# Fitting a nanobody to the helices of a ribonuclease P protein

A glutamate sits one helical turn from an arginine on the target, placing opposite charges side by side. The target is the protein component of ribonuclease P from Candidatus Nealsonbacteria, and the binder is a nanobody.

Target sequence: MLPKINRLKKKKDFEHVLKQGRGLKDGFLSLKFAQNGRDSTRFGFVVGRKVSSKAVIRNKIKRRLRELARVRLGEIKKGFDVVVVAGKGAGVENKEATATIFNHLIIKLLN

Starting nanobody: DVQLQASGGGSVQAGGSLRLSCVASQNNISNWVFGWYRQVPGSQRERVALIDIGLTSYAGSVEGRFTISRDNAKNSIYLQMNNLKPEDSAVYYCRAMHVNDYWGQGTQVTVSS

Every verdict on binding here comes from a prediction, as does every structure, and nothing is measured. Residues are numbered sequentially along each chain, without an antibody numbering scheme.

At the start, the binder's Y37 and R95 meet that glutamate, target E75. The binder's CDR3 loop lies against target R72 and the helix running from K95, while CDR1 and CDR2 sit farther along that helix, around I107. Each step mutates the running best, the design ranked highest so far. All mutations are in the binder.

## Step 1. What happens with M97T and D101Y?

The pair comes out far behind in the prediction, so the starting design stays. In that design, CDR3 holds target R72 with M97 against it and D101 in a salt bridge. The variant cannot be placed reliably, so its contacts are unknown and neither mutation can be singled out.

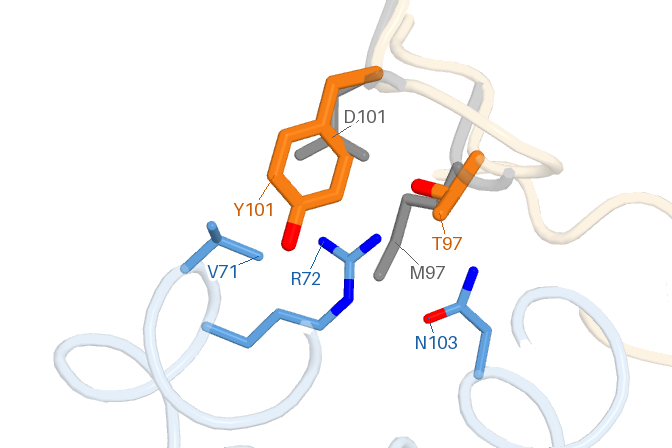
M97T and D101Y are laid onto the earlier pose near target V71, R72 and N103, with old side chains gray, new ones orange and target residues blue. Each close-up shows one of several predicted models, with close polar atoms joined by dashes; the text follows the consensus of the predictions, so the two can differ.

## Step 2. How do H98Y and D101Q fare?

They also come out far behind and are dropped. Binder H98 normally rests on target E96 and hydrogen-bonds to R72, N103 and T100, but the variant has no dependable pose. Losing the D101 salt bridge is common to both steps so far, though a second mutation clouds the cause each time.

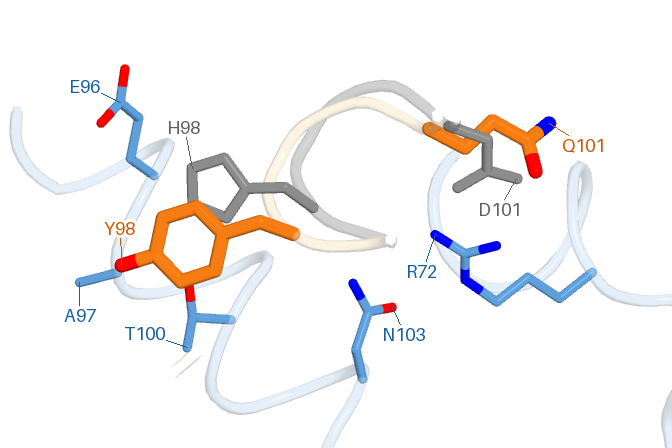
H98Y and D101Q are overlaid on the earlier pose beside target R72, E96, T100 and N103.

## Step 3. What does D52F do in CDR2?

It comes out ahead in the prediction and becomes the running best. The aspartate lay against target I107, whereas the phenylalanine covers target T100 and H104. A broad, uncharged ring probably suits this helix surface better than a carboxylate. Elsewhere, binder R47 leaves target N111 for a salt bridge with E75, and binder N31 loses its backbone hydrogen bond to target H104.

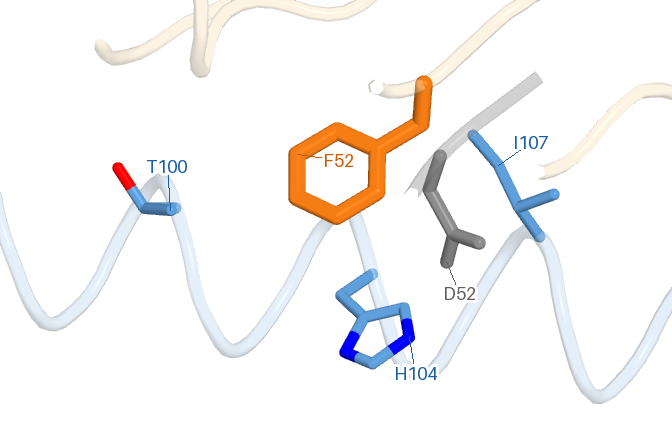
D52F is shown with target T100, H104 and I107.

## Step 4. What comes of V33L and V99I?

The prediction puts this pair far ahead, and both are carried forward. In CDR1, L33 keeps target N103 but gives up I107. In CDR3, I99 keeps target K95 and E96 but gives up A99. Meanwhile, binder F52 gains target N103 and binder M97 gains target V71. The slightly larger side chains may settle their neighbours, but the contacts do not explain so large a gain or show which mutation supplies it.

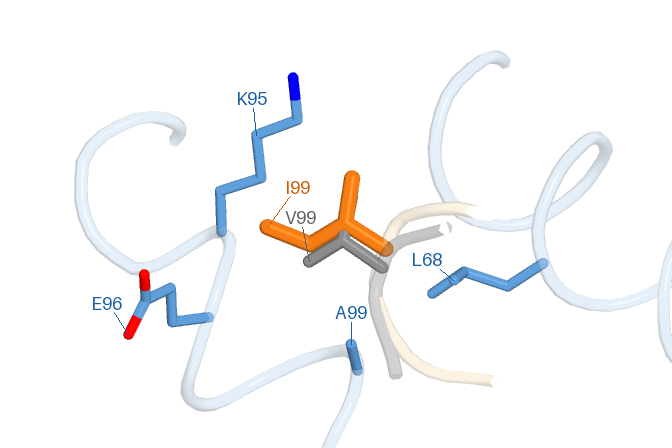
V99I appears beside target L68, K95, E96 and A99.

## Step 5. Where do L33Q and F52S leave the design?

They leave it far behind in the prediction, and neither is kept. Q33 adds hydrogen bonds to target R72 and the N103 backbone. S52 hydrogen-bonds to target H104, where the ring had spanned T100, N103, H104 and I107. The new polar bonds apparently cannot repay the lost nonpolar surface, and binder R95 also ends up near the like charge of target R72.

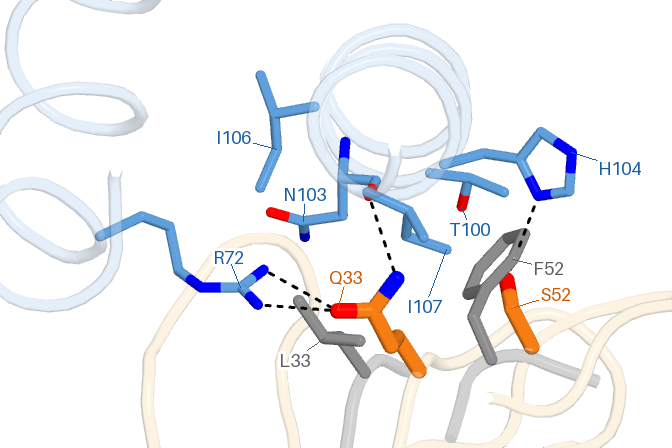
L33Q and F52S are drawn with target R72, T100, N103, H104 and I107.

## Step 6. What if F52S comes with I99D?

This variant comes out far behind and is set aside. It removes the ring from the target helix and puts a charge where binder I99 lay against target K95 and E96. No trustworthy pose emerges, so lost packing is only a plausible cause.

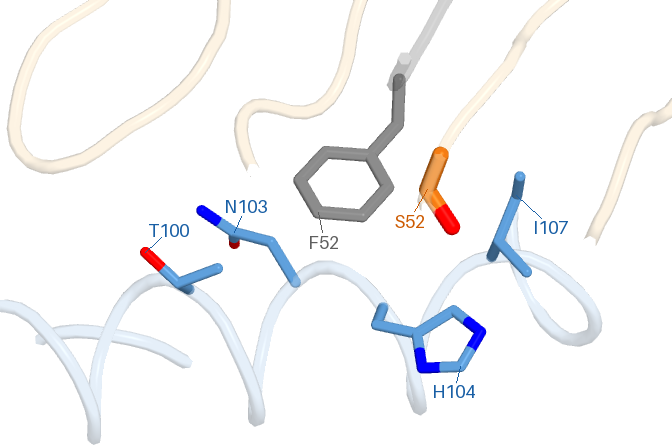
F52S is shown against target T100, N103, H104 and I107.

## Step 7. How does R95F compare?

It comes out behind the running best, so the arginine stays. Binder R95 forms a salt bridge with target E75 and a hydrogen bond to the backbone of target V71. Phenylalanine still touches E75 but can make neither bond, which suggests that this position needs charge and hydrogen-bond donors more than bulk.

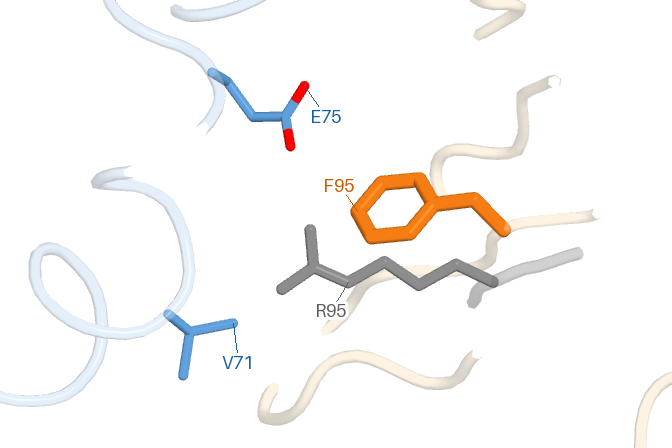
R95F appears with target V71 and E75.

## Step 8. What follows from L50A and F52L?

The pair falls behind in the prediction and is not retained. Binder L50 only grazes target E75, I107 and L110, and alanine just brushes I107. Leucine at binder position 52 keeps target N103, H104 and I107 but misses T100. Both mutations shrink CDR2 side chains, so thinner coverage is a likely cost.

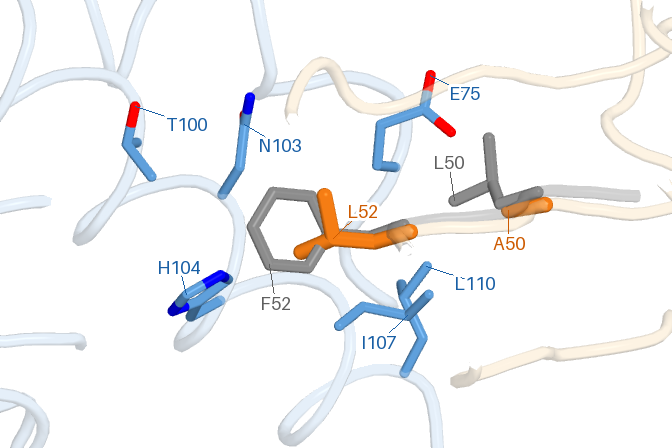
L50A and F52L are drawn among target E75, T100, N103, H104, I107 and L110.

## Step 9. What is the effect of L50E?

It comes out behind, and leucine remains. In place of leucine's glancing contacts, the glutamate rests on target I107 and forms a salt bridge with R72, but it also approaches target E75. Binder Y37 and R47 lose their polar bonds to E75. Repulsion and a disturbed network probably outweigh the new charge pair.

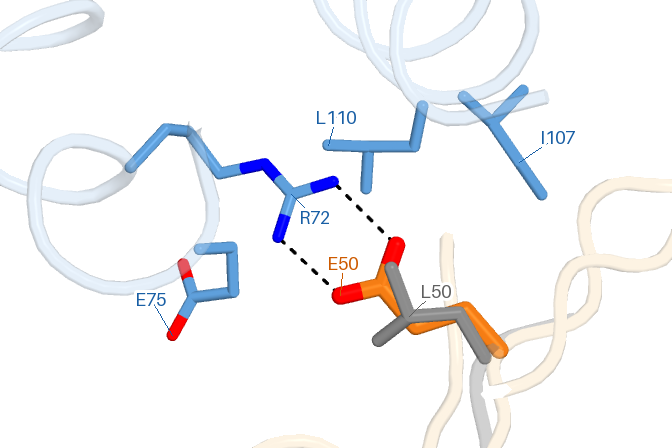
L50E is shown with target R72, E75, I107 and L110.

## Step 10. How do N31Y and D101M turn out?

They come out about level in the prediction, and the running best stands. Y31 stays against target T100, trading asparagine's hydrogen bond there for one from its backbone to target N103. Binder D101 by now simply leans on target V71, without its original salt bridge, and methionine does the same. Such even exchanges may explain the tie.

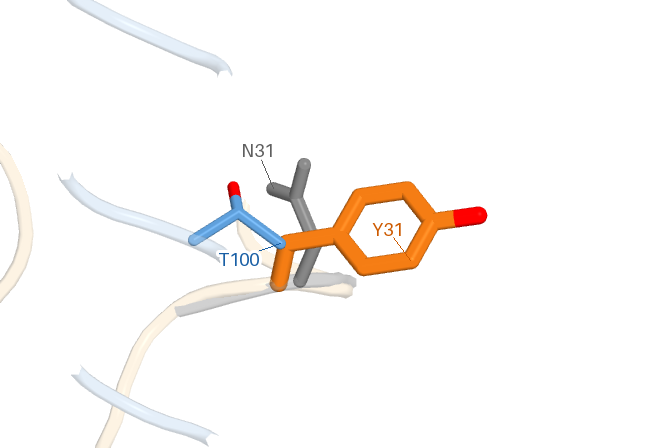
N31Y appears next to target T100.

## Step 11. What do N31G and W32Y do in CDR1?

Together they come out ahead and give the new running best. Glycine gives up asparagine's contacts with target T100 and hydrogen-bonds through its backbone to target N103. Binder position 32 only skims N103 with either ring, while binder L50 now settles against target E75. Glycine may let the loop sit more comfortably, but neither mutation is tested alone.

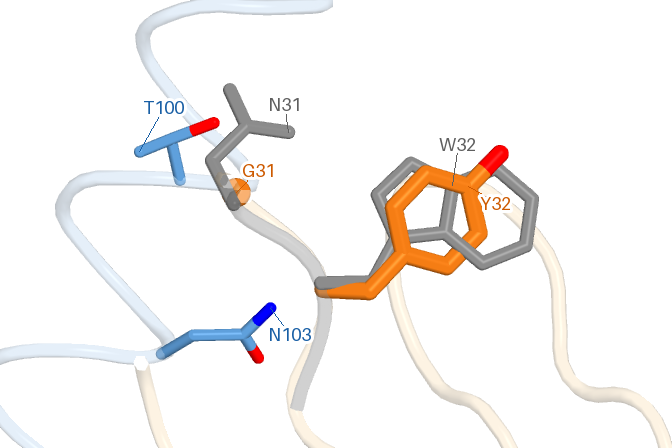
N31G and W32Y are shown with target T100 and N103.

## Step 12. What about H98Y alone?

The prediction has it about even with the running best, which keeps histidine. Tyrosine preserves the backbone hydrogen bond to target R72 and the packing on E96 and A99, but loses the hydrogen bonds to E96 and T100. A ring lying on this patch seems to matter more than those polar links.

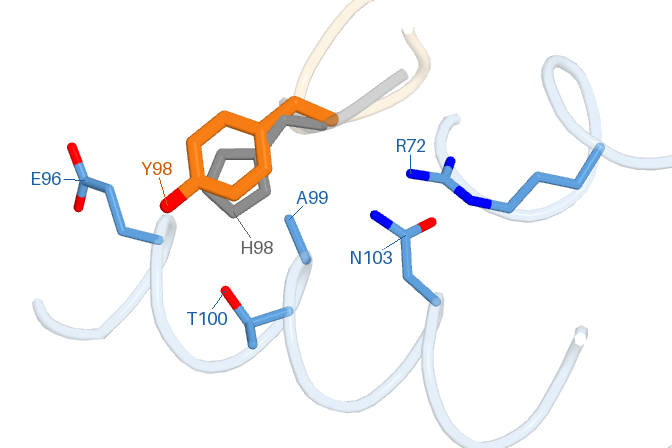
H98Y is drawn beside target R72, E96, A99, T100 and N103.

## Step 13. Where do F52H and I99P land?

They land far behind in the prediction and are discarded. Histidine puts a more polar ring where F52 covered the target helix from T100 to I107. Proline replaces the side chain touching target K95 and E96, and it may distort CDR3. Without a reliable pose, both explanations are conjecture.

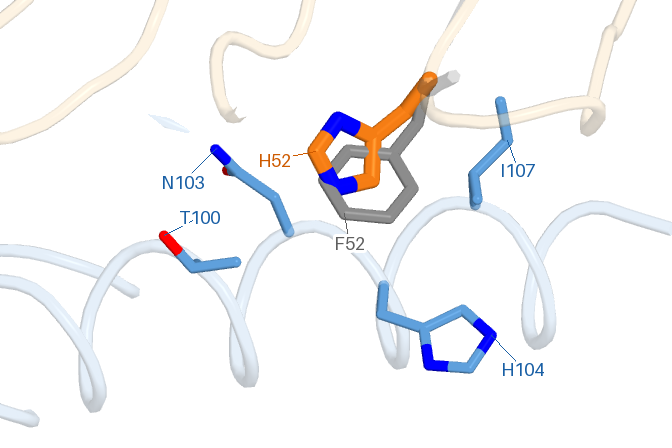
F52H is laid onto the earlier pose near target T100, N103, H104 and I107.

## Step 14. How does the design respond to L33Y?

It comes out far behind, so leucine is kept. In the running best, L33 fits against target N103 and I107. Tyrosine keeps N103, leaves I107 and reaches target I106 and E75, hydrogen-bonding to the latter. Binder L50 loses its own contact with E75. The ring is probably too large or too polar for this spot.

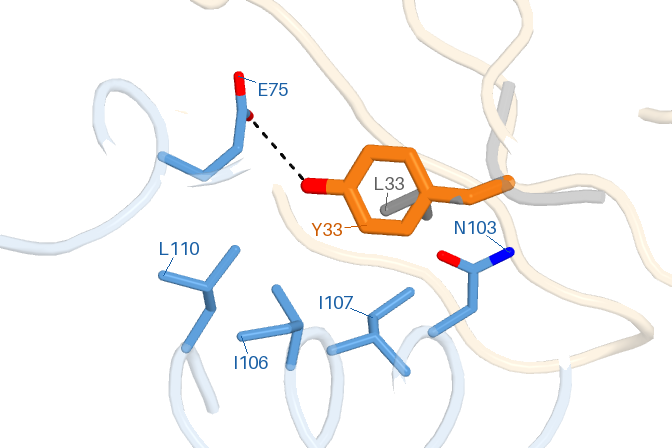
L33Y appears among target E75, N103, I106, I107 and L110.

## Step 15. What results from G31Y and R95W?

The variant finishes far behind in the prediction and is dropped. Y31 keeps the backbone bond to target N103 and adds contact with T100. W95 lies against target E75 without arginine's bonds to E75 and V71, and binder R47 loses its salt bridge too. Leaving E75 without positive partners is a likely cost, though the loss of glycine may contribute.

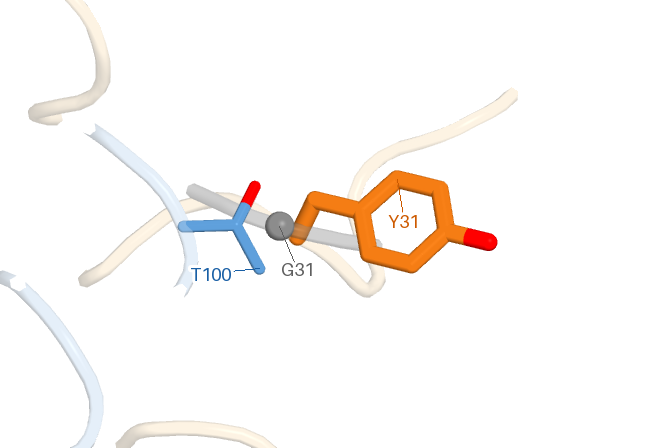
G31Y is shown beside target T100.

## Step 16. How do G31N and H98N compare?

They come out far behind the running best, which is unchanged. N31 touches target T100 and retains the backbone bond to N103. N98 keeps only its backbone bond to target R72, losing E96, A99 and T100. Since tyrosine is tolerated at binder position 98, the missing ring is a reasonable suspect, although this pair does not isolate it.

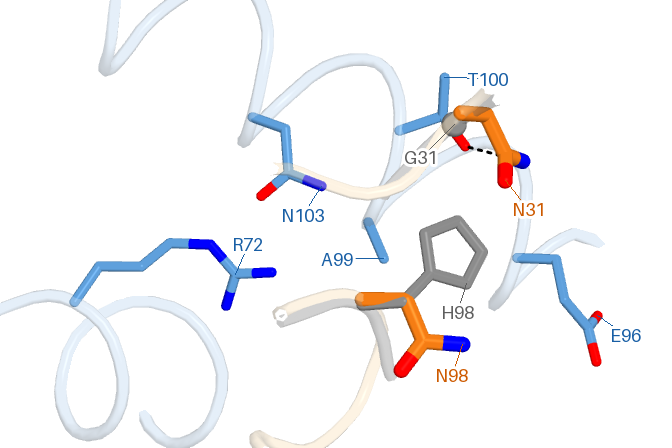
G31N and H98N are drawn with target R72, E96, A99, T100 and N103.

## Step 17. What happens with T56I and R95N?

In the prediction they come out behind, and neither is adopted. The backbone hydrogen bond from binder T56 to target N111 gives way to faint contact with I107 and N111. N95 makes no lasting contact, presumably being too short to reach target V71 and E75. Either loss could matter.

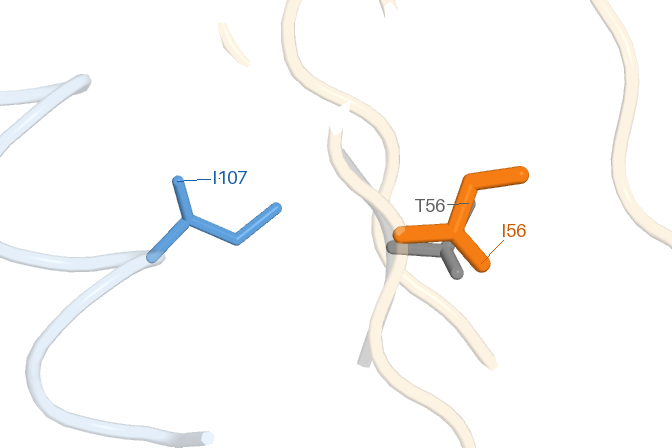
T56I appears near target I107.

## Step 18. What do L55P and R95L bring?

This pair comes out far behind, leaving the running best in place. Proline touches target I107 as L55 did, but L95 loses arginine's hold on target V71 and E75. Binder L33 also slips off target N103, and binder F52 off target T100. The result fits the other replacements of R95, though proline may also strain CDR2.

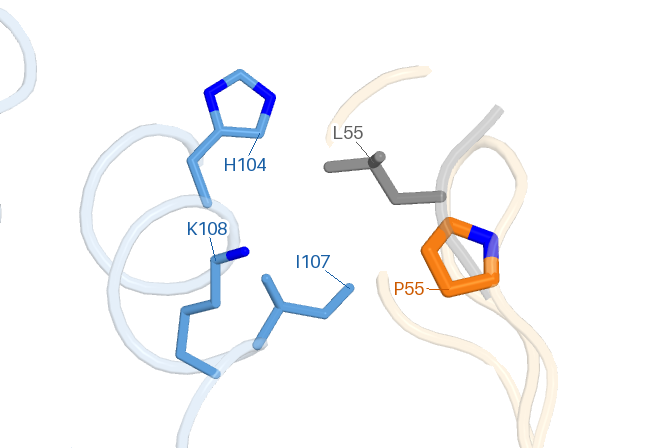
L55P is shown with target H104, I107 and K108.

## Which design is best overall?

The design from step 11 is best, and it comes out far ahead of the start with a confidently predicted interface. It carries N31G, W32Y, V33L, D52F and V99I.

Final nanobody: DVQLQASGGGSVQAGGSLRLSCVASQNNISGYLFGWYRQVPGSQRERVALIFIGLTSYAGSVEGRFTISRDNAKNSIYLQMNNLKPEDSAVYYCRAMHINDYWGQGTQVTVSS

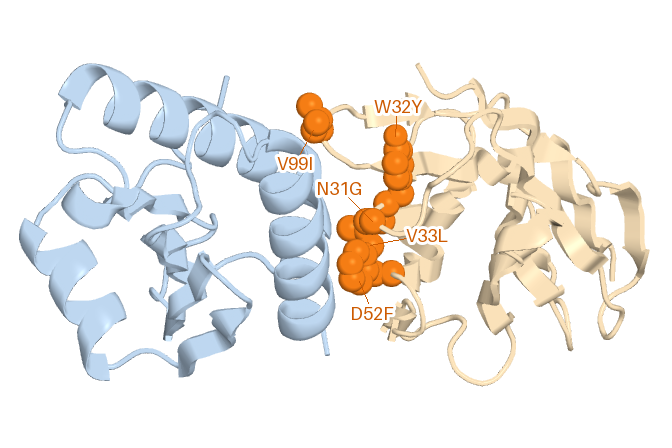
The whole final complex shows the target in pale blue, the binder in pale orange and the side chains that differ from the start as orange spheres.

## What does this target want from a binder?

Around target E75, the predictions favor positive charge and hydrogen-bond donors, supplied by binder R95, R47 and Y37. Every variant lacking R95 falls behind, as does the one placing an acid nearby at binder position 50.

Along the target helix from T100 to I107, they favor nonpolar cover: phenylalanine at binder position 52 and a medium aliphatic side chain such as leucine at 33. Glycine at 31 and tyrosine at 32 are favored as a pair.

In CDR3, the favored arrangement has M97 against target V71 and R72, a histidine or tyrosine ring at 98 over target E96 and A99, and I99 against target K95 and E96.

The predictions argue against tyrosine at binder position 33. On evidence from paired mutations, they also disfavor smaller or more polar residues at 52 and aspartate or proline at 99. An added hydrogen bond or salt bridge is not expected to improve binding if it costs this packing or disturbs the partners of target E75.